# Reading a nanobody interface with TilS, swap by swap

The target was tRNA lysidine(34) synthetase TilS from Gammaproteobacteria, possibly a single domain of it: LGELPASLAQAELRQPAADEQVIVRFQAHGYHHVVGRAGGREMKKLWQELGVPPWQRERIPLIYYNQTLIAAPGLFITRAGAAGETQ

The starting binder was this nanobody: QVQLQESGGGLVQPGGSLRLSCAASGDVSSILMMGWYRQSPGKQRELVATITREGHILHVYSVKGRFTISRENAKNAWYLQMNSLKPEDTGVYYCHAILSDYRSSWGQGTQVTVSS

In silico complex, binder last:
Amino acid sequence: LGELPASLAQAELRQPAADEQVIVRFQAHGYHHVVGRAGGREMKKLWQELGVPPWQRERIPLIYYNQTLIAAPGLFITRAGAAGETQ
Amino acid sequence: QVQLQESGGGLVQPGGSLRLSCAASGDVSSILMMGWYRQSPGKQRELVATITREGHILHVYSVKGRFTISRENAKNAWYLQMNSLKPEDTGVYYCHAILSDYRSSWGQGTQVTVSS
Repeated sequence: LGELPASLAQAELRQPAADEQVIVRFQAHGYHHVVGRAGGREMKKLWQELGVPPWQRERIPLIYYNQTLIAAPGLFITRAGAAGETQ
Repeated sequence: QVQLQESGGGLVQPGGSLRLSCAASGDVSSILMMGWYRQSPGKQRELVATITREGHILHVYSVKGRFTISRENAKNAWYLQMNSLKPEDTGVYYCHAILSDYRSSWGQGTQVTVSS
């Protein structure tokens, strides 16, 4: 479960809307749908599936548009952040 | 502390190319992720592309296939290769670093103007 899909090595994000500010954070919570996986899951389960141990999670830069989690480069893109999927 | 200096901007015709450079100095090993942002007149600064220390790249869709972010480790430099430039790409382009203490560092910007 630690192997990343090849599509996450280099990927495209949807353009932020005019009212969306791009913010980098190091914490993520809650339930998210990510590209390449069926169904949504809580962040803890997502980190476990990606093989990211708890002590490394705080060092991973996370891209947000306003309060919406968009991507962790090299690890995942949420459906909210994927090109061609908005809202 | 990290200092960033952009260069390579200028005036170019539609369809042309430019390569922007970002030279970093200071505690370069503290950089976790570099990015390029741009700001057009009357608009807020928007993301163009990022590259992590590990080499993972993200671009916004509007620049897909036209812009490429890259890194040259020997020079502590990052680049944005811009091809097939359009008038809507006009703006001030900023280099941005996220540091290991979670702070940001910004360059002063370089102007890109795409016009006939």

Let's get our bearings, numbering each chain sequentially rather than by an antibody scheme. The site included a target strand around Leu13, the loop after it, and a hydrophobic surface formed by Val22, Val24, Phe26, Pro61 and Pro73. The binder met it with all three CDR loops and part of its framework. Every structure and every verdict on binding was computed, not measured.

## 1. I98F

We began in CDR3, where the binder's Ile98 rested against the target's Val24 and Phe26. Introducing I98F was predicted to lower binding. The mutant had no reliable pose, perhaps because an aromatic ring needed more room than this spot offered.

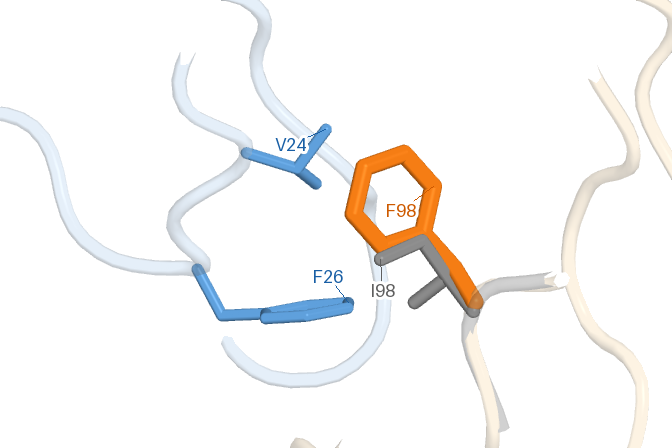
I98F overlaid on the earlier pose by target Val24 and Phe26, with the old side chain gray, the new one orange and target residues blue. In every panel, a dashed line is a polar contact in that particular model; the description keeps to bonds found in a majority of the models.

## 2. I98L

The same Ile98, against target Val24 and Phe26, became leucine. This mutant's predicted binding fell far below the starting design's, with no trustworthy pose. Leucine is the same size but branches farther from the backbone, so shape probably mattered.

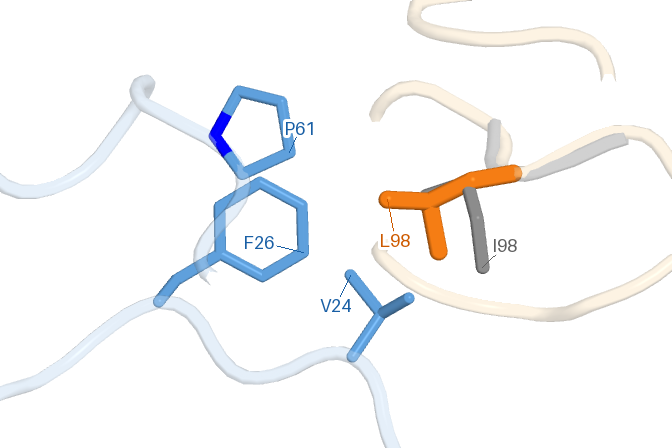
I98L overlaid on the earlier pose, with target Val24, Phe26 and Pro61.

## 3. H56L

In CDR2, the binder's His56 lay against the target's Pro73 and Gly74. With H56L, the complex was expected to form far less readily. No convincing pose emerged. A flat, polar ring may suit that turn better than a branched hydrocarbon.

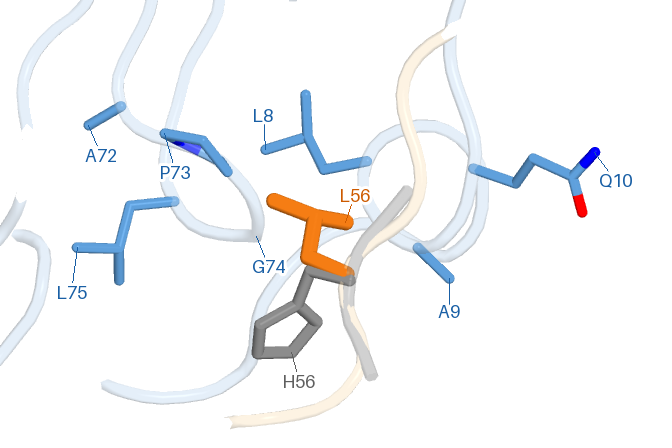
H56L overlaid on the earlier pose, near target Pro73 and Gly74.

## 4. M33I + I57V

The binder's Met33, in CDR1, touched target Val24 and Pro61, while Ile57, in CDR2, had no steady partner. Introducing both swaps cut predicted binding sharply and left the pose uncertain. Losing methionine's flexible reach was a plausible cause, though we can't separate the two changes.

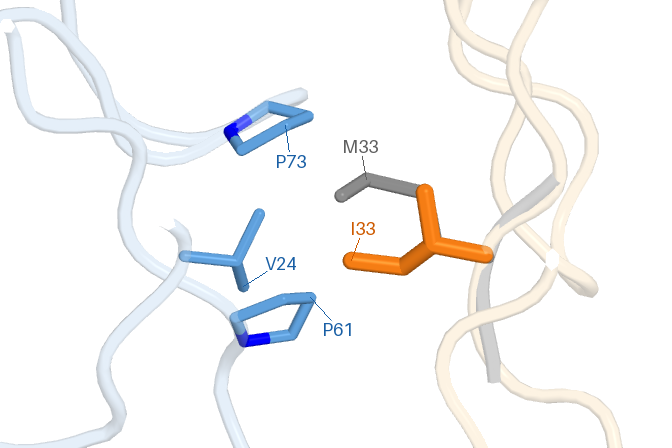
M33I overlaid on the earlier pose, with target Val24, Pro61 and Pro73.

## 5. L58I + I98T

The binder's Leu58, in CDR2, sat against target Leu13 and Pro73, and Ile98 against Val24 and Phe26. This mutant's predicted binding trailed the best design so far, and its pose was unresolved. One swap moved a branch and the other added polarity; either could have been responsible.

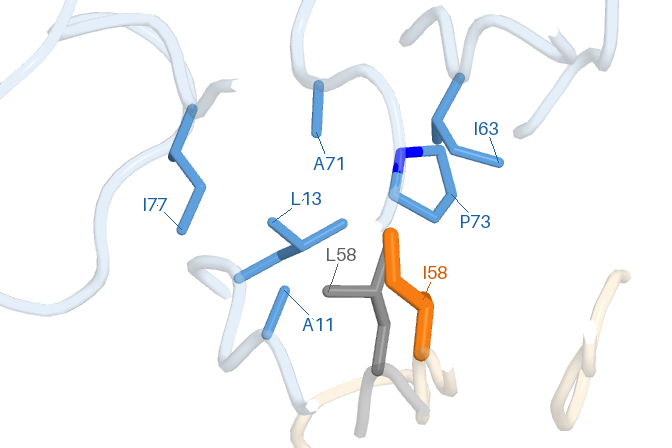
L58I among target residues including Leu13, Ile63 and Pro73.

## 6. T52N + Y102V

The binder's Thr52, in CDR2, touched target Pro73. Its Tyr102, in CDR3, leaned on target Phe26 and hydrogen-bonded to the Glu58 backbone. After both swaps, the complex was predicted to form much less readily, with no dependable pose. Valine has neither tyrosine's ring nor its hydroxyl, but the asparagine may also have hurt.

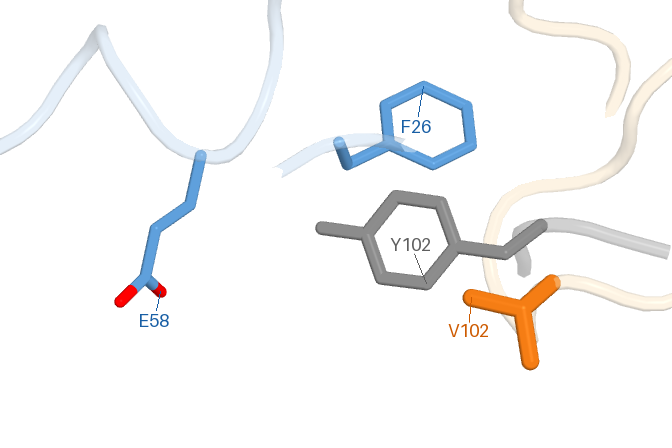
Y102V with target Phe26 and Glu58.

## 7. S29R

The binder's Ser29, in CDR1, had no consistent contact with the target. Introducing S29R raised predicted binding, making this mutant the best design so far. Arginine found no steady partner either, so the contacts don't explain the gain.

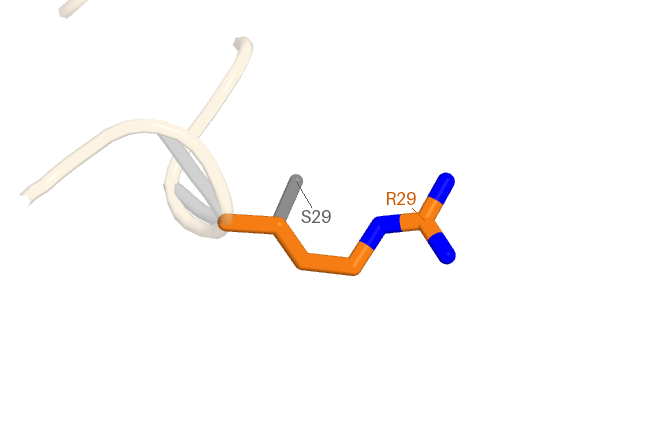
S29R, with no target residue near enough to draw.

## 8. T50I + I98R

With Arg29 now in place, the binder's Thr50, in CDR2, only grazed target Ile63, and Ile98 still met Val24 and Phe26. The double mutant's predicted binding fell far short of the best design so far.

Ile50 packed against target Ile63, and Arg98 hydrogen-bonded to the Val22 backbone, but the pose shifted. Binder Thr52 moved from target Pro73 to Pro61, Tyr37 lost target Val22, and Glu46 lost its bond to target Gln15. The new contacts apparently could not pay for the old ones.

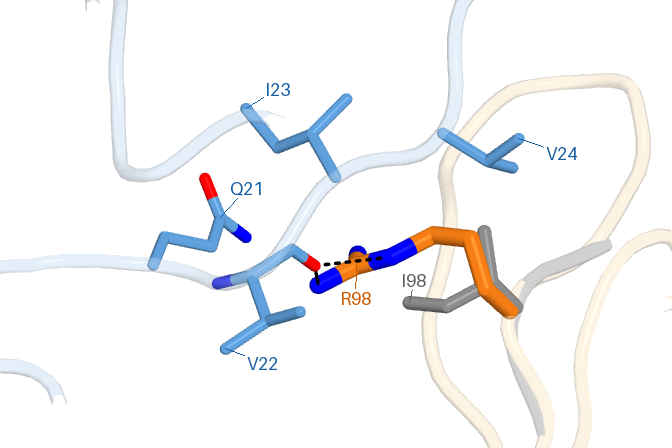
I98R, with the old binder overlaid on the new pose, beside target Gln21 through Val24.

## 9. L32F + I57V

The binder's Leu32, in CDR1, touched target Phe26. Ile57 by now touched target Gln10 and made backbone hydrogen bonds with Ala9 and Ala11. With these swaps, the modelled complex formed far less readily and had no secure pose. Crowding by the ring or thinner packing by valine could each account for that.

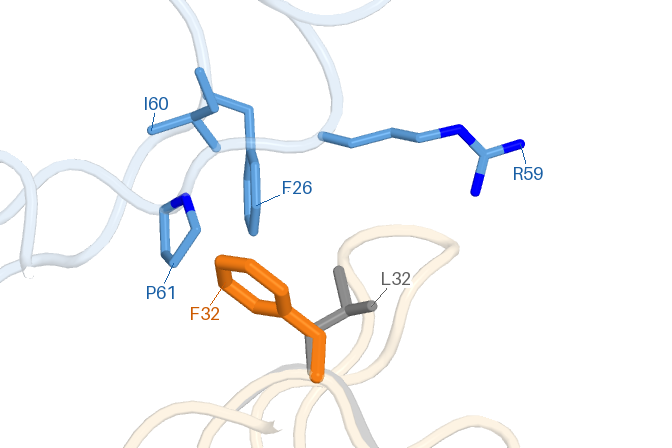
L32F overlaid on the earlier pose, near target Phe26, Arg59 and Pro61.

## 10. H56L + I98L

Here the binder's His56, on target Pro73 and Gly74, and Ile98, on Val24 and Phe26, both became leucine. Introducing the pair greatly lowered predicted binding, again without a reliable pose. That agreed with each swap alone, and Arg29 did not rescue them.

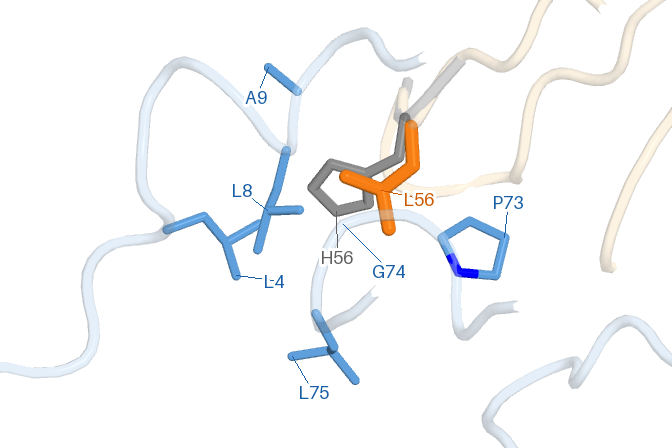
H56L overlaid on the earlier pose, near target Leu8, Pro73 and Gly74.

## 11. G55Y

The binder's Gly55, in CDR2, just brushed target Ala9. The G55Y mutant's predicted binding roughly matched the best design so far, and the swap was not kept. Tyrosine also only brushed Ala9, suggesting room for bulk but little to grip.

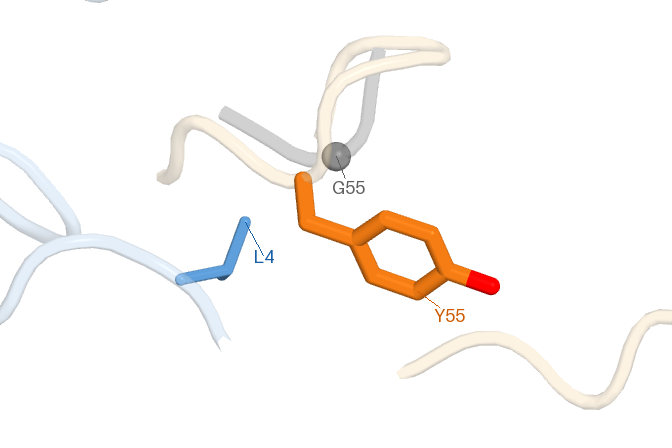
G55Y with target Leu4.

## 12. R53S + H59S

In CDR2, the binder's Arg53 sat close to another positive charge, the target's Arg59. The binder's His59 made backbone hydrogen bonds with target Ala11 and Leu13. With both turned to serine, the complex was predicted to form more readily, and this became the best design so far.

Ser53 had no steady contact, while Ser59 kept both backbone bonds, which need no particular side chain. Relief of charge repulsion was a likely reason, but neither swap was tried alone.

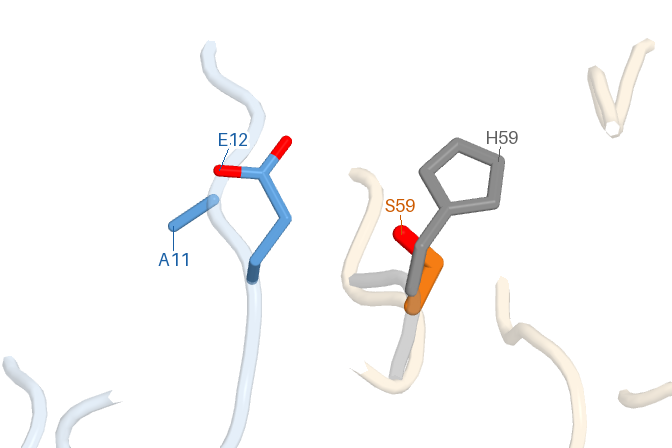
H59S with target Ala11 and Glu12.

## 13. T52Y + I57K

The binder's Thr52 touched target Pro73, and Ile57 ran alongside target Ala9, Gln10 and Ala11. Introducing tyrosine and lysine reduced predicted binding steeply, leaving no credible pose. The ring may have crowded Pro73, or lysine may have supported the strand pairing less well than isoleucine.

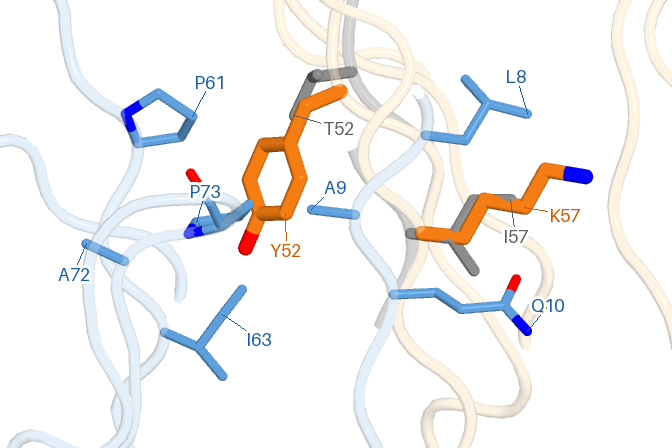
T52Y + I57K overlaid on the earlier pose, near target Ala9, Gln10 and Pro73.

## 14. I98F

We returned to the binder's Ile98, still on target Val24 and Phe26, now with Arg29, Ser53 and Ser59 present. The mutant's predicted binding lagged far behind the best design so far. Its pose was again uncertain, consistent with too little space for a ring.

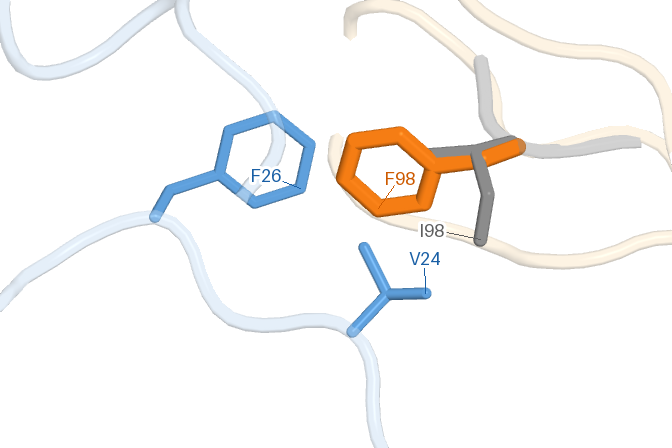
I98F overlaid on the earlier pose, with target Val24 and Phe26.

## 15. I57A + L58I

The binder's Ile57 lay along target Ala9 through Ala11, and Leu58 touched Ala11, Leu13 and Pro73. With both swapped, the complex was expected to form much less readily.

Ala57 kept target Gln10 and the backbone bond to Ala11, but lost the bond to Ala9. Ile58 traded target Ala11 for Ile63, and binder Glu46 lost its bond to target Gln15. The strand pairing seemed to fray, through either swap or both.

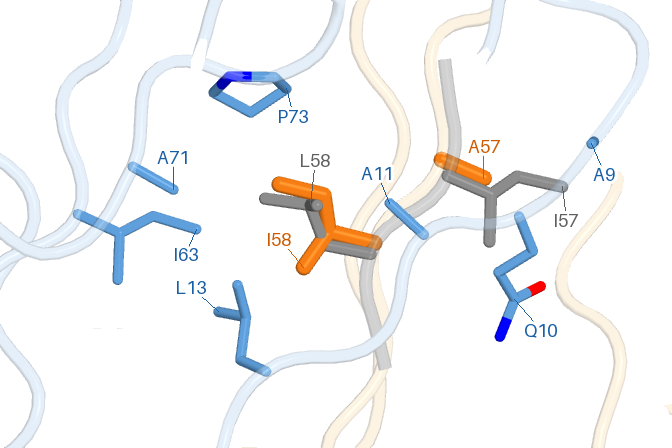
I57A + L58I near target Ala9, Ala11, Leu13, Ile63 and Pro73.

## 16. L58F

This time only the binder's Leu58 changed, in its niche among target Ala11, Leu13 and Pro73. Introducing L58F was predicted to weaken binding greatly, and no firm pose emerged. Taken with the isoleucine mutants, this suggested a niche fitted to leucine's shape.

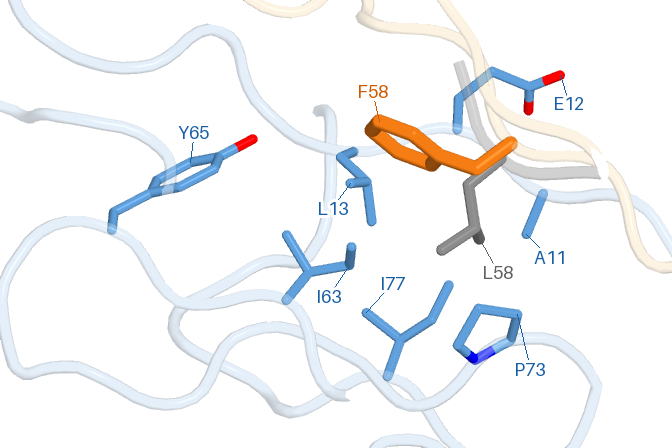
L58F overlaid on the earlier pose, near target Ala11, Leu13 and Pro73.

## 17. I98T

The binder's Ile98, against target Val24 and Phe26, became threonine, now as a lone swap. This mutant's predicted binding surpassed the best design so far, and it took over that role.

Thr98 kept target Phe26 and let go of Val24, so extra contact was not the explanation. Unlike leucine, phenylalanine or arginine, threonine shares isoleucine's branch at the beta carbon, and being smaller it may have fitted more easily. That cast suspicion on L58I in mutant 5, although the background differed.

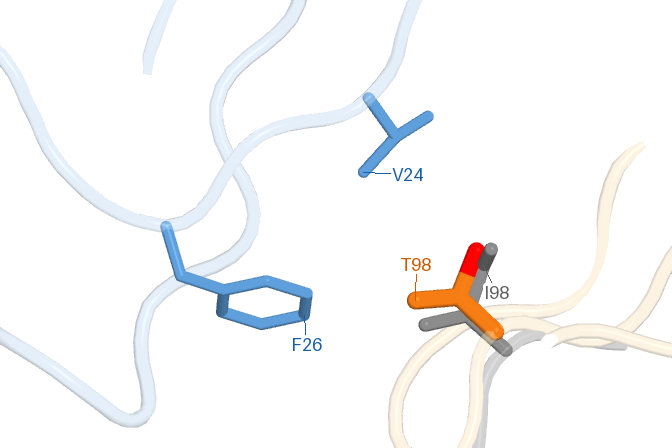
I98T with target Val24 and Phe26.

## 18. M33A

The binder's Met33 reached target Val24, Pro61 and Ile63. With M33A, the complex was predicted to form far less readily, and the swap was dropped. The binder adopted a different pose, with Ala33 against target Pro73. Methionine's long side chain had probably helped hold it in place.

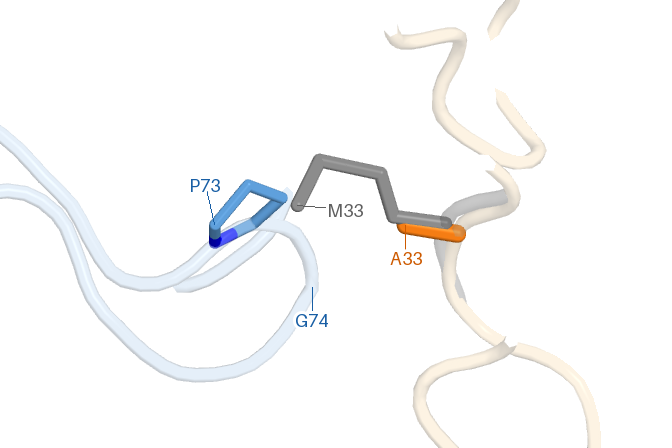
M33A, with the old binder overlaid on the new pose, near target Pro73 and Gly74.

## What this target wants

The best design overall carried S29R + R53S + H59S + I98T: QVQLQESGGGLVQPGGSLRLSCAASGDVRSILMMGWYRQSPGKQRELVATITSEGHILSVYSVKGRFTISRENAKNAWYLQMNSLKPEDTGVYYCHATLSDYRSSWGQGTQVTVSS

Its predicted binding was far better than the starting design's, and its interface was modelled with confidence.

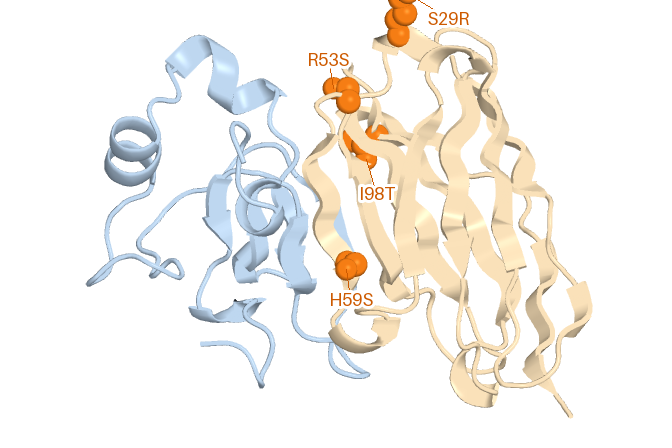
The final complex, with the target pale blue, the binder pale orange and side chains changed from the start as orange spheres.

So what did the predictions favor? First, they favored a binder strand, positions 57 to 61, paired by backbone bonds with target Ala9, Ala11 and Leu13. Serine sufficed at 59. Leucine did best at 58, and no mutant replacing Ile57 helped, though each carried a second swap.

Second, they favored a close fit to the hydrophobic surface: long, flexible Met33 on target Val24, Pro61 and Ile63, the His56 ring on target Pro73 and Gly74, and small, beta-branched Thr98 on target Phe26. Binder Leu32, Thr52 and Tyr102 also stayed, but were only changed in pairs. The framework was never varied; it held target Val22 through Tyr37 and Leu47, and target Gln15 through hydrogen bonds from Glu46 and Ser62.

Finally, they favored arginine at binder position 29, for no evident reason, and argued against rings at 58 or 98, leucine at 56 or 98, a short side chain at 33, and probably a positive charge facing the target's Arg59.